Mutating a helical minibinder against a TetR-like protein

The target is a TetR-like C-terminal domain-containing protein from Microbacterium, possibly just one domain of it. Its site is mostly helical, with a hydrophobic surface bordered by charged side chains and loops.

Target sequence: MVVEGRHLGEALLEGSLPSPPLPVSEDLAEDLRAWFSAMSSQAEHGASVEVARALIAVTATDAALGLRLNERLAGPIVEQVVSRLQVAQDAGDVKGDVNVAVVADQFIAMSSYAALLGRPLDEARVDAVVDVLMRGISAR

Starting binder, 73 residues in three helices: DDDDDDEEEYFLEALRIAIEEIYEYIYEKYGIDPEDELFIYYRNRINRYISQGKLRLAFRAIFRFHEVVRRRN

Predicted complex (target, then binder):
Amino acid sequence: MVVEGRHLGEALLEGSLPSPPLPVSEDLAEDLRAWFSAMSSQAEHGASVEVARALIAVTATDAALGLRLNERLAGPIVEQVVSRLQVAQDAGDVKGDVNVAVVADQFIAMSSYAALLGRPLDEARVDAVVDVLMRGISAR
Amino acid sequence: DDDDDDEEEYFLEALRIAIEEIYEYIYEKYGIDPEDELFIYYRNRINRYISQGKLRLAFRAIFRFHEVVRRRN
């Protein structure tokens, strides 16, 4: 069976989406801050803002495509955050009744919203985001 | 510095993934005629940008291709 016009740079997509490792230390807030800062630095490139805006626009106009892209691009990132939060919850550092998947979604949503508005997430904004998060979830 | 180059590579990988997913989605959902003049225009432009390593331009092109196809269907 020949599928005409479906080929688009066959070798381009062999690799997986890379992401910085999320540290696991005794200090959840520092781990989240370091990781979010690394992710935010990647998002502050001008082309990165344009890409983020385009992906948001796709989702608003074509939900099925948006879900497909979100699963491919954001899914692994969300899972890293969920896994770190789960470790902290199991250790008693995060409240037991916190839905860690929802917290991870909030984390990504704030970054996506910043990209939509063209606001860079400098060090001070990263600190504020993590501080708000920790105030909501910390058992300590 | 050198950390900026690593960050750029990360976002170029995201662009590669997005371009492929959108391209496959367009074909899966709309079944575009390979003889369609608009399809030929965008396919050739996107493939040329990819071959030149201009992934940001390829992404802009496939994003617009998706919008055009969606509005026609």
């Amino acid at each position: 069976m020949v599928v005409e016009g479906r080929h688009l740079g066959e070798a381009l997509l062999e690799g997986s989406l890379p992401s910085p490792p999320l540290p696991v230390s005794e200090d959840l807030a520092e781990d989240l801050r370091a990781w979010f800062s690394a992710m935010s630095s990647q998002a502050e490139h001008g082309a990165s803002v344009e890409v983020a805006r385009a992906l948001i626009a796709v989702t608003a106009t074509d939900a099925a495509l948006g879900l497909r892209l979100n699963e491919r691009l954001a899914g692994p990132i969300v899972e890293q955050v969920v896994s770190r939060l789960q470790v902290a919850q199991d250790a008693g550092d995060v409240k037991g009744d916190v839905n860690v998947a929802v917290v991870a979604d909030q984390f990504i949503a704030m970054s996506s919203y910043a990209a939509l508005l063209g606001r860079p997430l400098d060090e001070a904004r990263v600190d504020a985001v993590v501080d708000v998060l920790m105030r909501g979830i910390s058992a300590r | 510095d050198d950390d900026d180059d690593d960050e750029e590579e990360y976002f170029l990988e995201a662009l590669r993934i997005a371009i492929e997913e959108i391209y496959e989605y367009i074909y899966e959902k709309y079944g575009i005629d390979p003889e369609d003049e608009l399809f030929i225009y965008y396919r050739n432009r996107i493939n040329r940008y990819i071959s030149q390593g201009k992934l940001r331009l390829a992404f802009r092109a496939i994003f617009r291709f998706h919008e055009v196809v969606r509005r026609r269907n």

All structures and binding effects here are computed, and none has been measured. Each variant is compared with the parent sequence, meaning the best design up to that point.

Variant 1. Asparagine 47 to glutamine, in helix 2, gives predicted binding indistinguishable from the parent's. Asn47 only grazes target Leu8. The longer glutamine packs against it and hydrogen bonds to its backbone, for no net benefit.

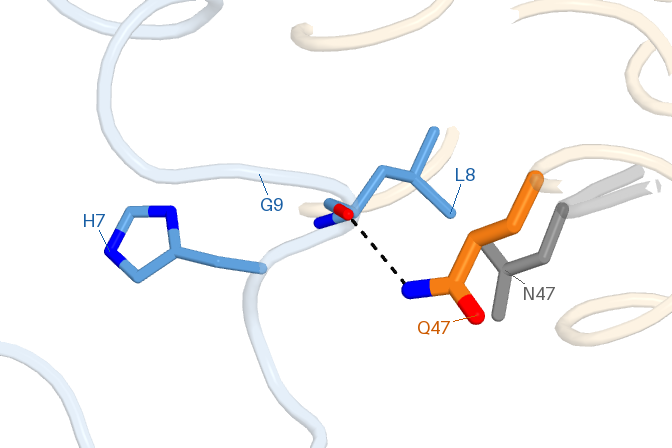
Asparagine 47 to glutamine near target His7, Leu8 and Gly9, with the old side chain gray, the new one orange and target residues blue. Here and below, any dashes link polar atoms that lie close in one sampled model; the text counts only contacts that most of the models share.

Variant 2. The model estimates that isoleucine 46 to leucine, also in helix 2, leaves binding about the same. Both side chains rest on target Leu8, so either hydrophobic shape seems to serve.

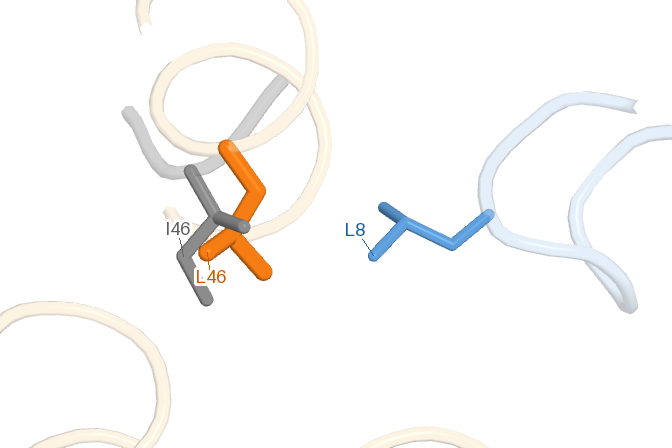
Isoleucine 46 to leucine beside target Leu8.

Variant 3. With asparagine 47 to isoleucine, the complex is predicted to hold about as tightly as the parent's. Isoleucine packs on target Leu8, while binder Phe59 and Phe63 lose some packing elsewhere. Neither a polar nor a hydrophobic replacement has made much difference here.

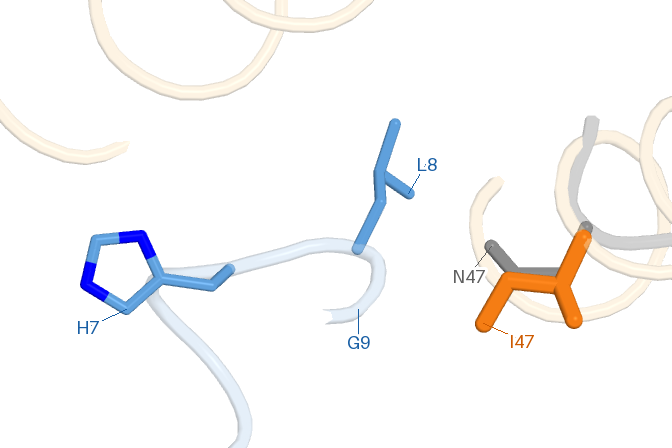
Asparagine 47 to isoleucine near target His7, Leu8 and Gly9.

Variant 4. If the binder takes on tyrosine 27 to alanine, in helix 1, the complex is expected to be far less stable. The ring lies against target Gly5 and Arg6, and without it the model cannot place the binder reliably. A methyl group probably cannot replace that broad surface.

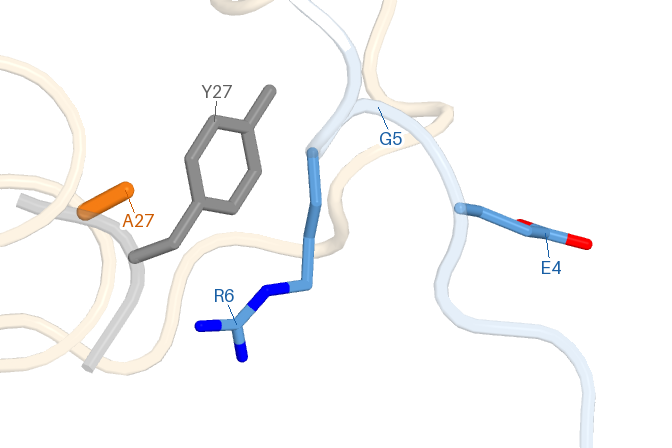
Tyrosine 27 to alanine, overlaid on the parent's pose, near target Glu4, Gly5 and Arg6.

Variant 5. Modeling alanine 18 to glycine, in helix 1, suggests binding is essentially unaffected. Alanine only brushes target Leu55, Leu69 and Leu73, and glycine still brushes Leu69, so the methyl group appears to contribute little.

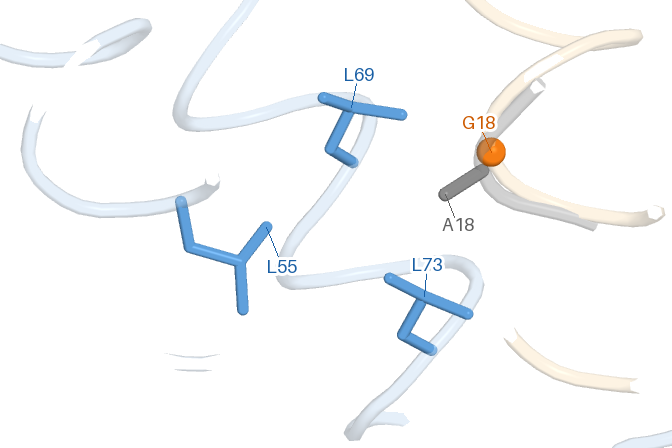
Alanine 18 to glycine facing target Leu55, Leu69 and Leu73.

Variant 6. Carrying glutamate 21 to lysine, in helix 1, the binder is predicted to attach far less firmly. Glu21 forms salt bridges with target Arg68 and Arg72 and packs on Leu69. Lysine yields no dependable pose, plausibly because it brings a positive charge up to two arginines.

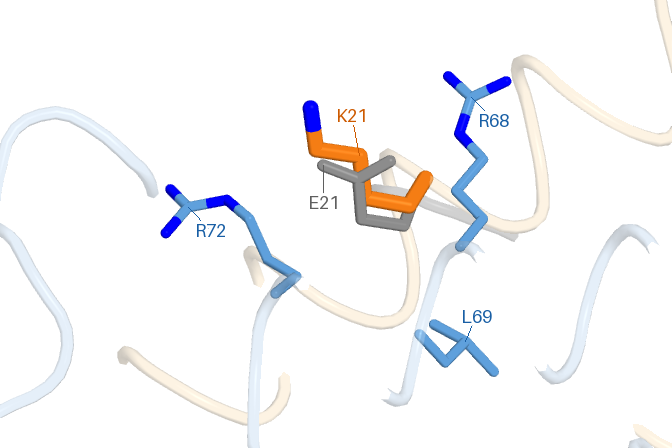
Glutamate 21 to lysine, overlaid on the parent's pose, near target Arg68, Leu69 and Arg72.

Variant 7. Arginine 70 to alanine, in helix 3, comes out level with the parent in predicted binding. The arginine makes only glancing contact with target Thr61 and alanine makes no lasting contact, so little is given up.

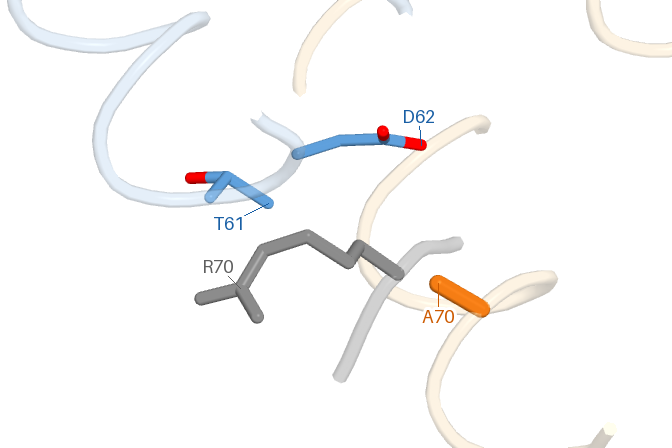
Arginine 70 to alanine near target Thr61 and Asp62.

Variant 8. By the model's estimate, arginine 60 to glutamate, in helix 3, hardly changes binding. The salt bridge from Arg60 to target Glu50 disappears, but binder Arg56 forms one in its place, which may explain why this charge reversal is tolerated.

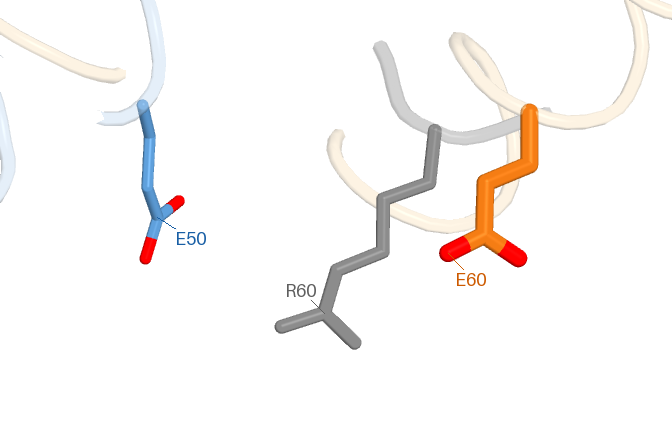
Arginine 60 to glutamate near target Glu50.

Variant 9. The complex with glutamate 21 to aspartate is predicted to be much weaker than the parent's. As with lysine, no reliable pose emerges, although the negative charge is kept. Aspartate is one methylene shorter, so bridging target Arg68 and Arg72 probably takes reach as well as charge.

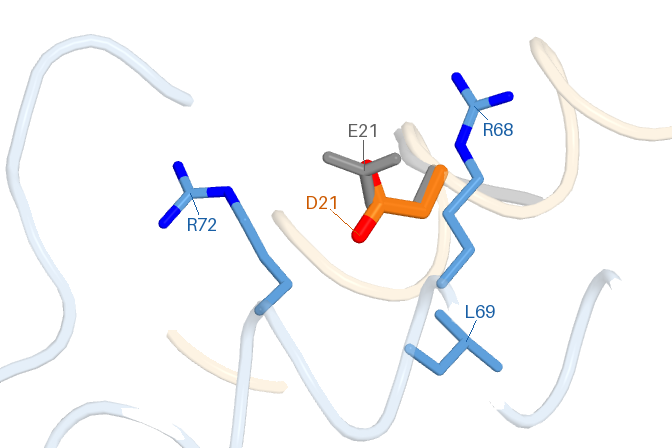
Glutamate 21 to aspartate, overlaid on the parent's pose, near target Arg68, Leu69 and Arg72.

Variant 10. Given alanine 14 to leucine, in helix 1, the complex is expected to be more stable. Alanine scarcely reaches target Leu17 and Leu73, whereas leucine packs on Leu17. In this setting the added hydrophobic contact seems to outweigh a few contacts lost elsewhere. This becomes the parent sequence.

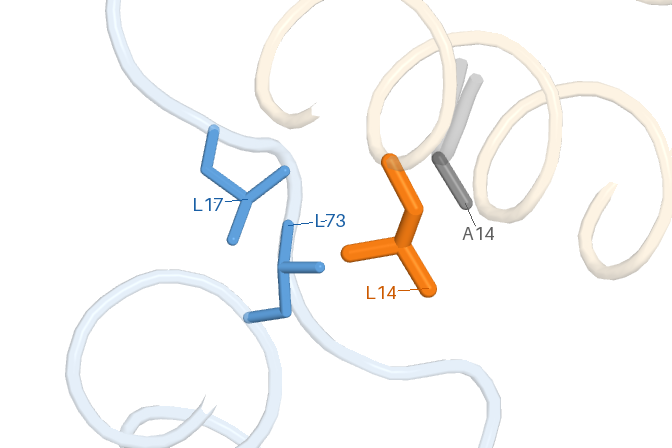
Alanine 14 to leucine near target Leu17 and Leu73.

Variant 11. In the model, arginine 43 to aspartate, in helix 2, appears to have little effect on binding. Arg43 just skims target Glu4 and aspartate holds no contact, consistent with a peripheral position. The parent stays.

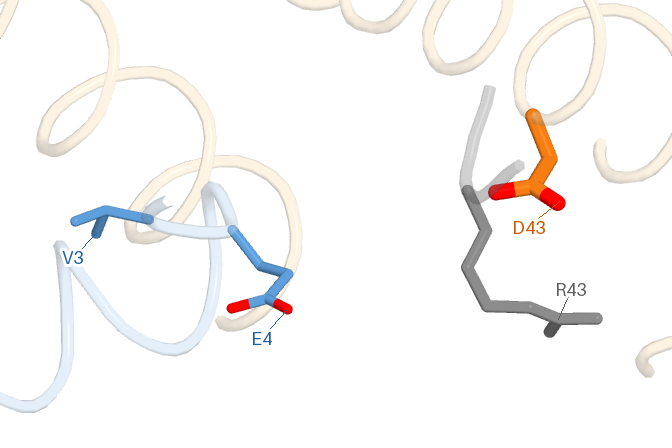
Arginine 43 to aspartate near target Val3 and Glu4.

Variant 12. With histidine 66 to phenylalanine, in helix 3, the binder is predicted to grip the target more firmly. Histidine hydrogen bonds to target Asp62 and packs on Asp62 and Leu65. Phenylalanine gives up the hydrogen bond, keeps the packing and adds target Thr61, suggesting that a larger nonpolar ring suits this patch. The parent sequence now carries Leu14 and Phe66.

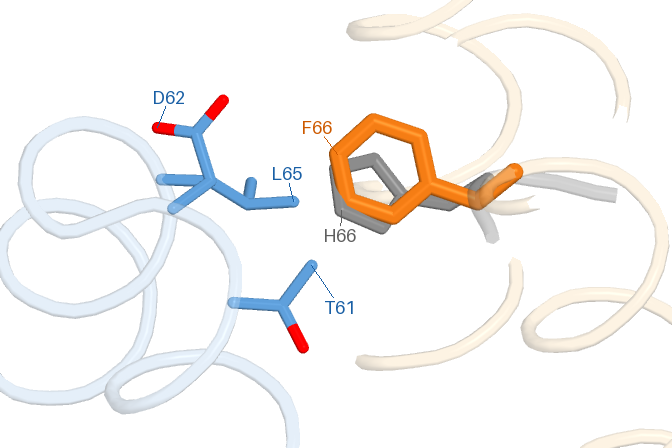
Histidine 66 to phenylalanine against target Thr61, Asp62 and Leu65.

Variant 13. Tyrosine 10 to phenylalanine, in helix 1, falls below the parent in predicted binding. Both rings pack on the target stretch from Pro18 to Pro21 and on Ile77, so the contacts do not explain why removing the hydroxyl hurts.

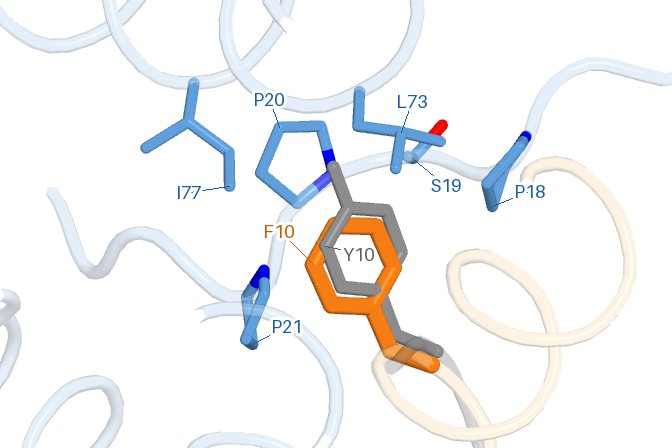
Tyrosine 10 to phenylalanine near target Pro18, Ser19, Pro20, Pro21, Leu73 and Ile77.

Variant 14. The model estimates that isoleucine 26 to tyrosine, in helix 1, sharply reduces binding. Ile26 has no persistent target contact. Tyrosine reaches target Leu65, but the binder shifts, and its Glu7 and Glu8 lose contacts with target Ala38 and Ala47. The bulky ring may disturb how the helices sit.

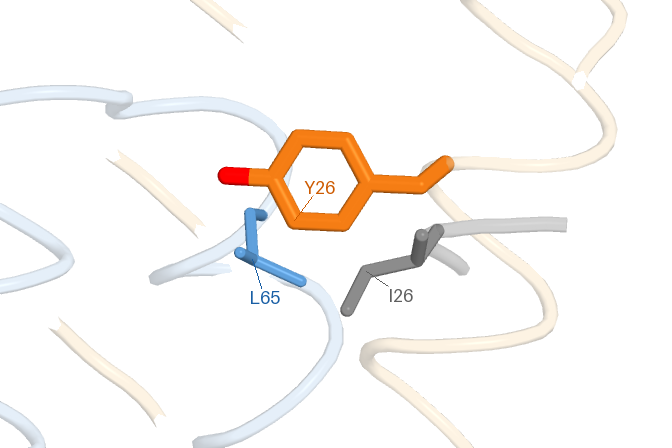
Isoleucine 26 to tyrosine near target Leu65.

Variant 15. With arginine 70 to valine, the complex is predicted to hold less tightly. In this parent Arg70 packs on target Thr61. Valine does too, though binder Phe63 loses its own contact there. Since alanine was tolerated in an earlier parent, the cost could reflect the new context or valine's poor fit in helices.

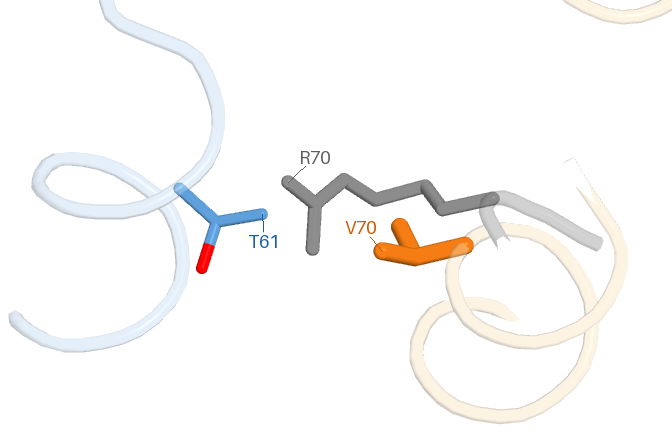
Arginine 70 to valine beside target Thr61.

Variant 16. Should the binder acquire tyrosine 25 to histidine, in helix 1, the complex is expected to be much less stable. Both residues hydrogen bond to target Asp62 and pack on Leu65, but histidine no longer packs on Asp62, and binder Phe63 leaves target Thr61. The larger ring's coverage probably matters, as the hydrogen bond alone is not enough.

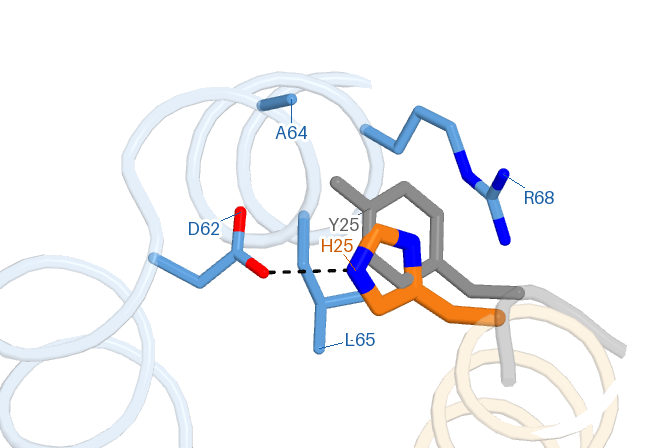
Tyrosine 25 to histidine near target Asp62, Ala64, Leu65 and Arg68.

Variant 17. Modeled next is isoleucine 46 to aspartate, which appears to impair binding severely. Isoleucine packs on target Leu8, while aspartate leaves the binder without a convincing placement. Given that leucine was tolerated, the position likely needs hydrophobicity, whether for the target or for the binder's own core.

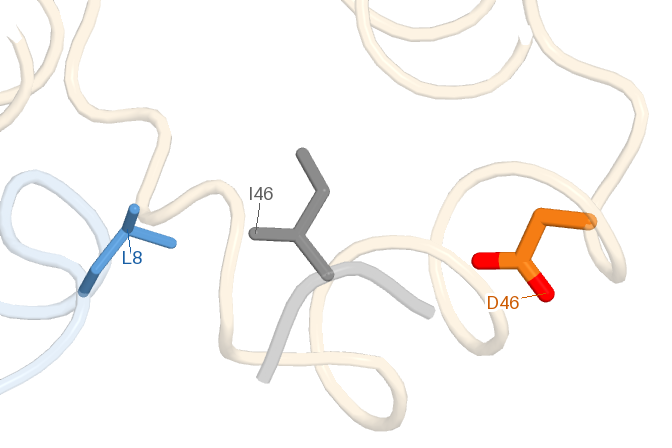
Isoleucine 46 to aspartate, overlaid on the parent's pose, near target Leu8.

Variant 18. Carrying leucine 14 to alanine, which undoes the earlier mutation, the binder is predicted to attach more firmly. Leucine packs on target Leu17, Val51 and Leu73, and alanine keeps only Val51. The pose shifts, bringing binder Glu7 onto target His45 and Ala47, and binder Glu9 onto target Pro18. Leucine helped alongside His66, but with Phe66 the smaller residue may allow better seating. This mutation is kept.

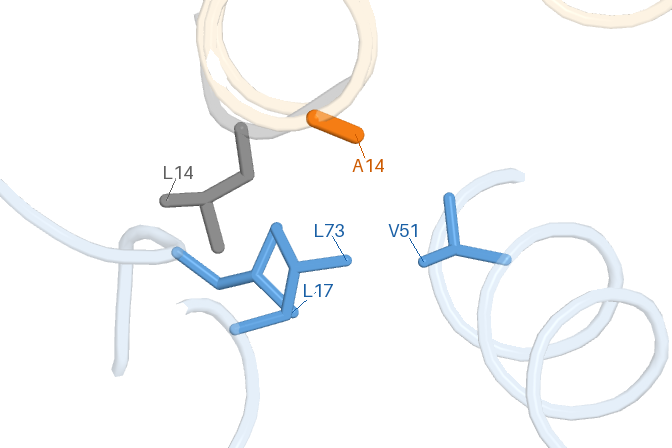
Leucine 14 to alanine, with the old binder overlaid on the new pose, near target Leu17, Val51 and Leu73.

That last variant is the best overall. It differs from the start only by histidine 66 to phenylalanine, yet its predicted binding is far better and its interface is modeled with confidence.

Final sequence: DDDDDDEEEYFLEALRIAIEEIYEYIYEKYGIDPEDELFIYYRNRINRYISQGKLRLAFRAIFRFFEVVRRRN

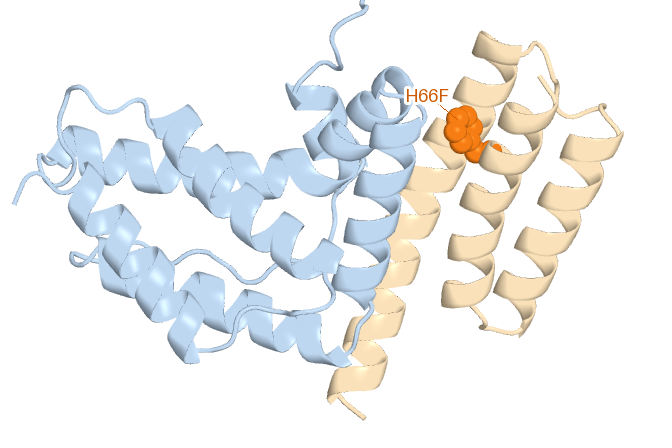
The final complex, with the target pale blue, the binder pale orange and the side chain that differs from the start as orange spheres.

So what does this target want? The predictions favor an interface carried by helices 1 and 3. Binder position 21 should be glutamate, long enough to pair with target Arg68 and Arg72, with binder Glu20, Glu24 and Glu28 adding salt bridges to those arginines. Around target Asp62 and Leu65, large aromatics do best, namely tyrosine at binder position 25 and phenylalanine at 66. Binder Phe11, Phe59 and Phe63 cover the hydrophobic surface at target Val51, Ala54 and Val58, though they were never varied. Tyrosine is preferred at binder position 10, and alanine at 14 once Phe66 is present.

The predictions also favor keeping binder Tyr27 and a hydrophobic residue at 46, although neither contacts the target in the final pose. They argue against a positive or shortened side chain at 21, smaller residues at 25 or 27, a bulky ring at 26, an acid at 46 and valine at 70. Binder positions 18, 43, 47 and 60 tolerated the mutations tried, and an extra contact alone was no guarantee of better predicted binding.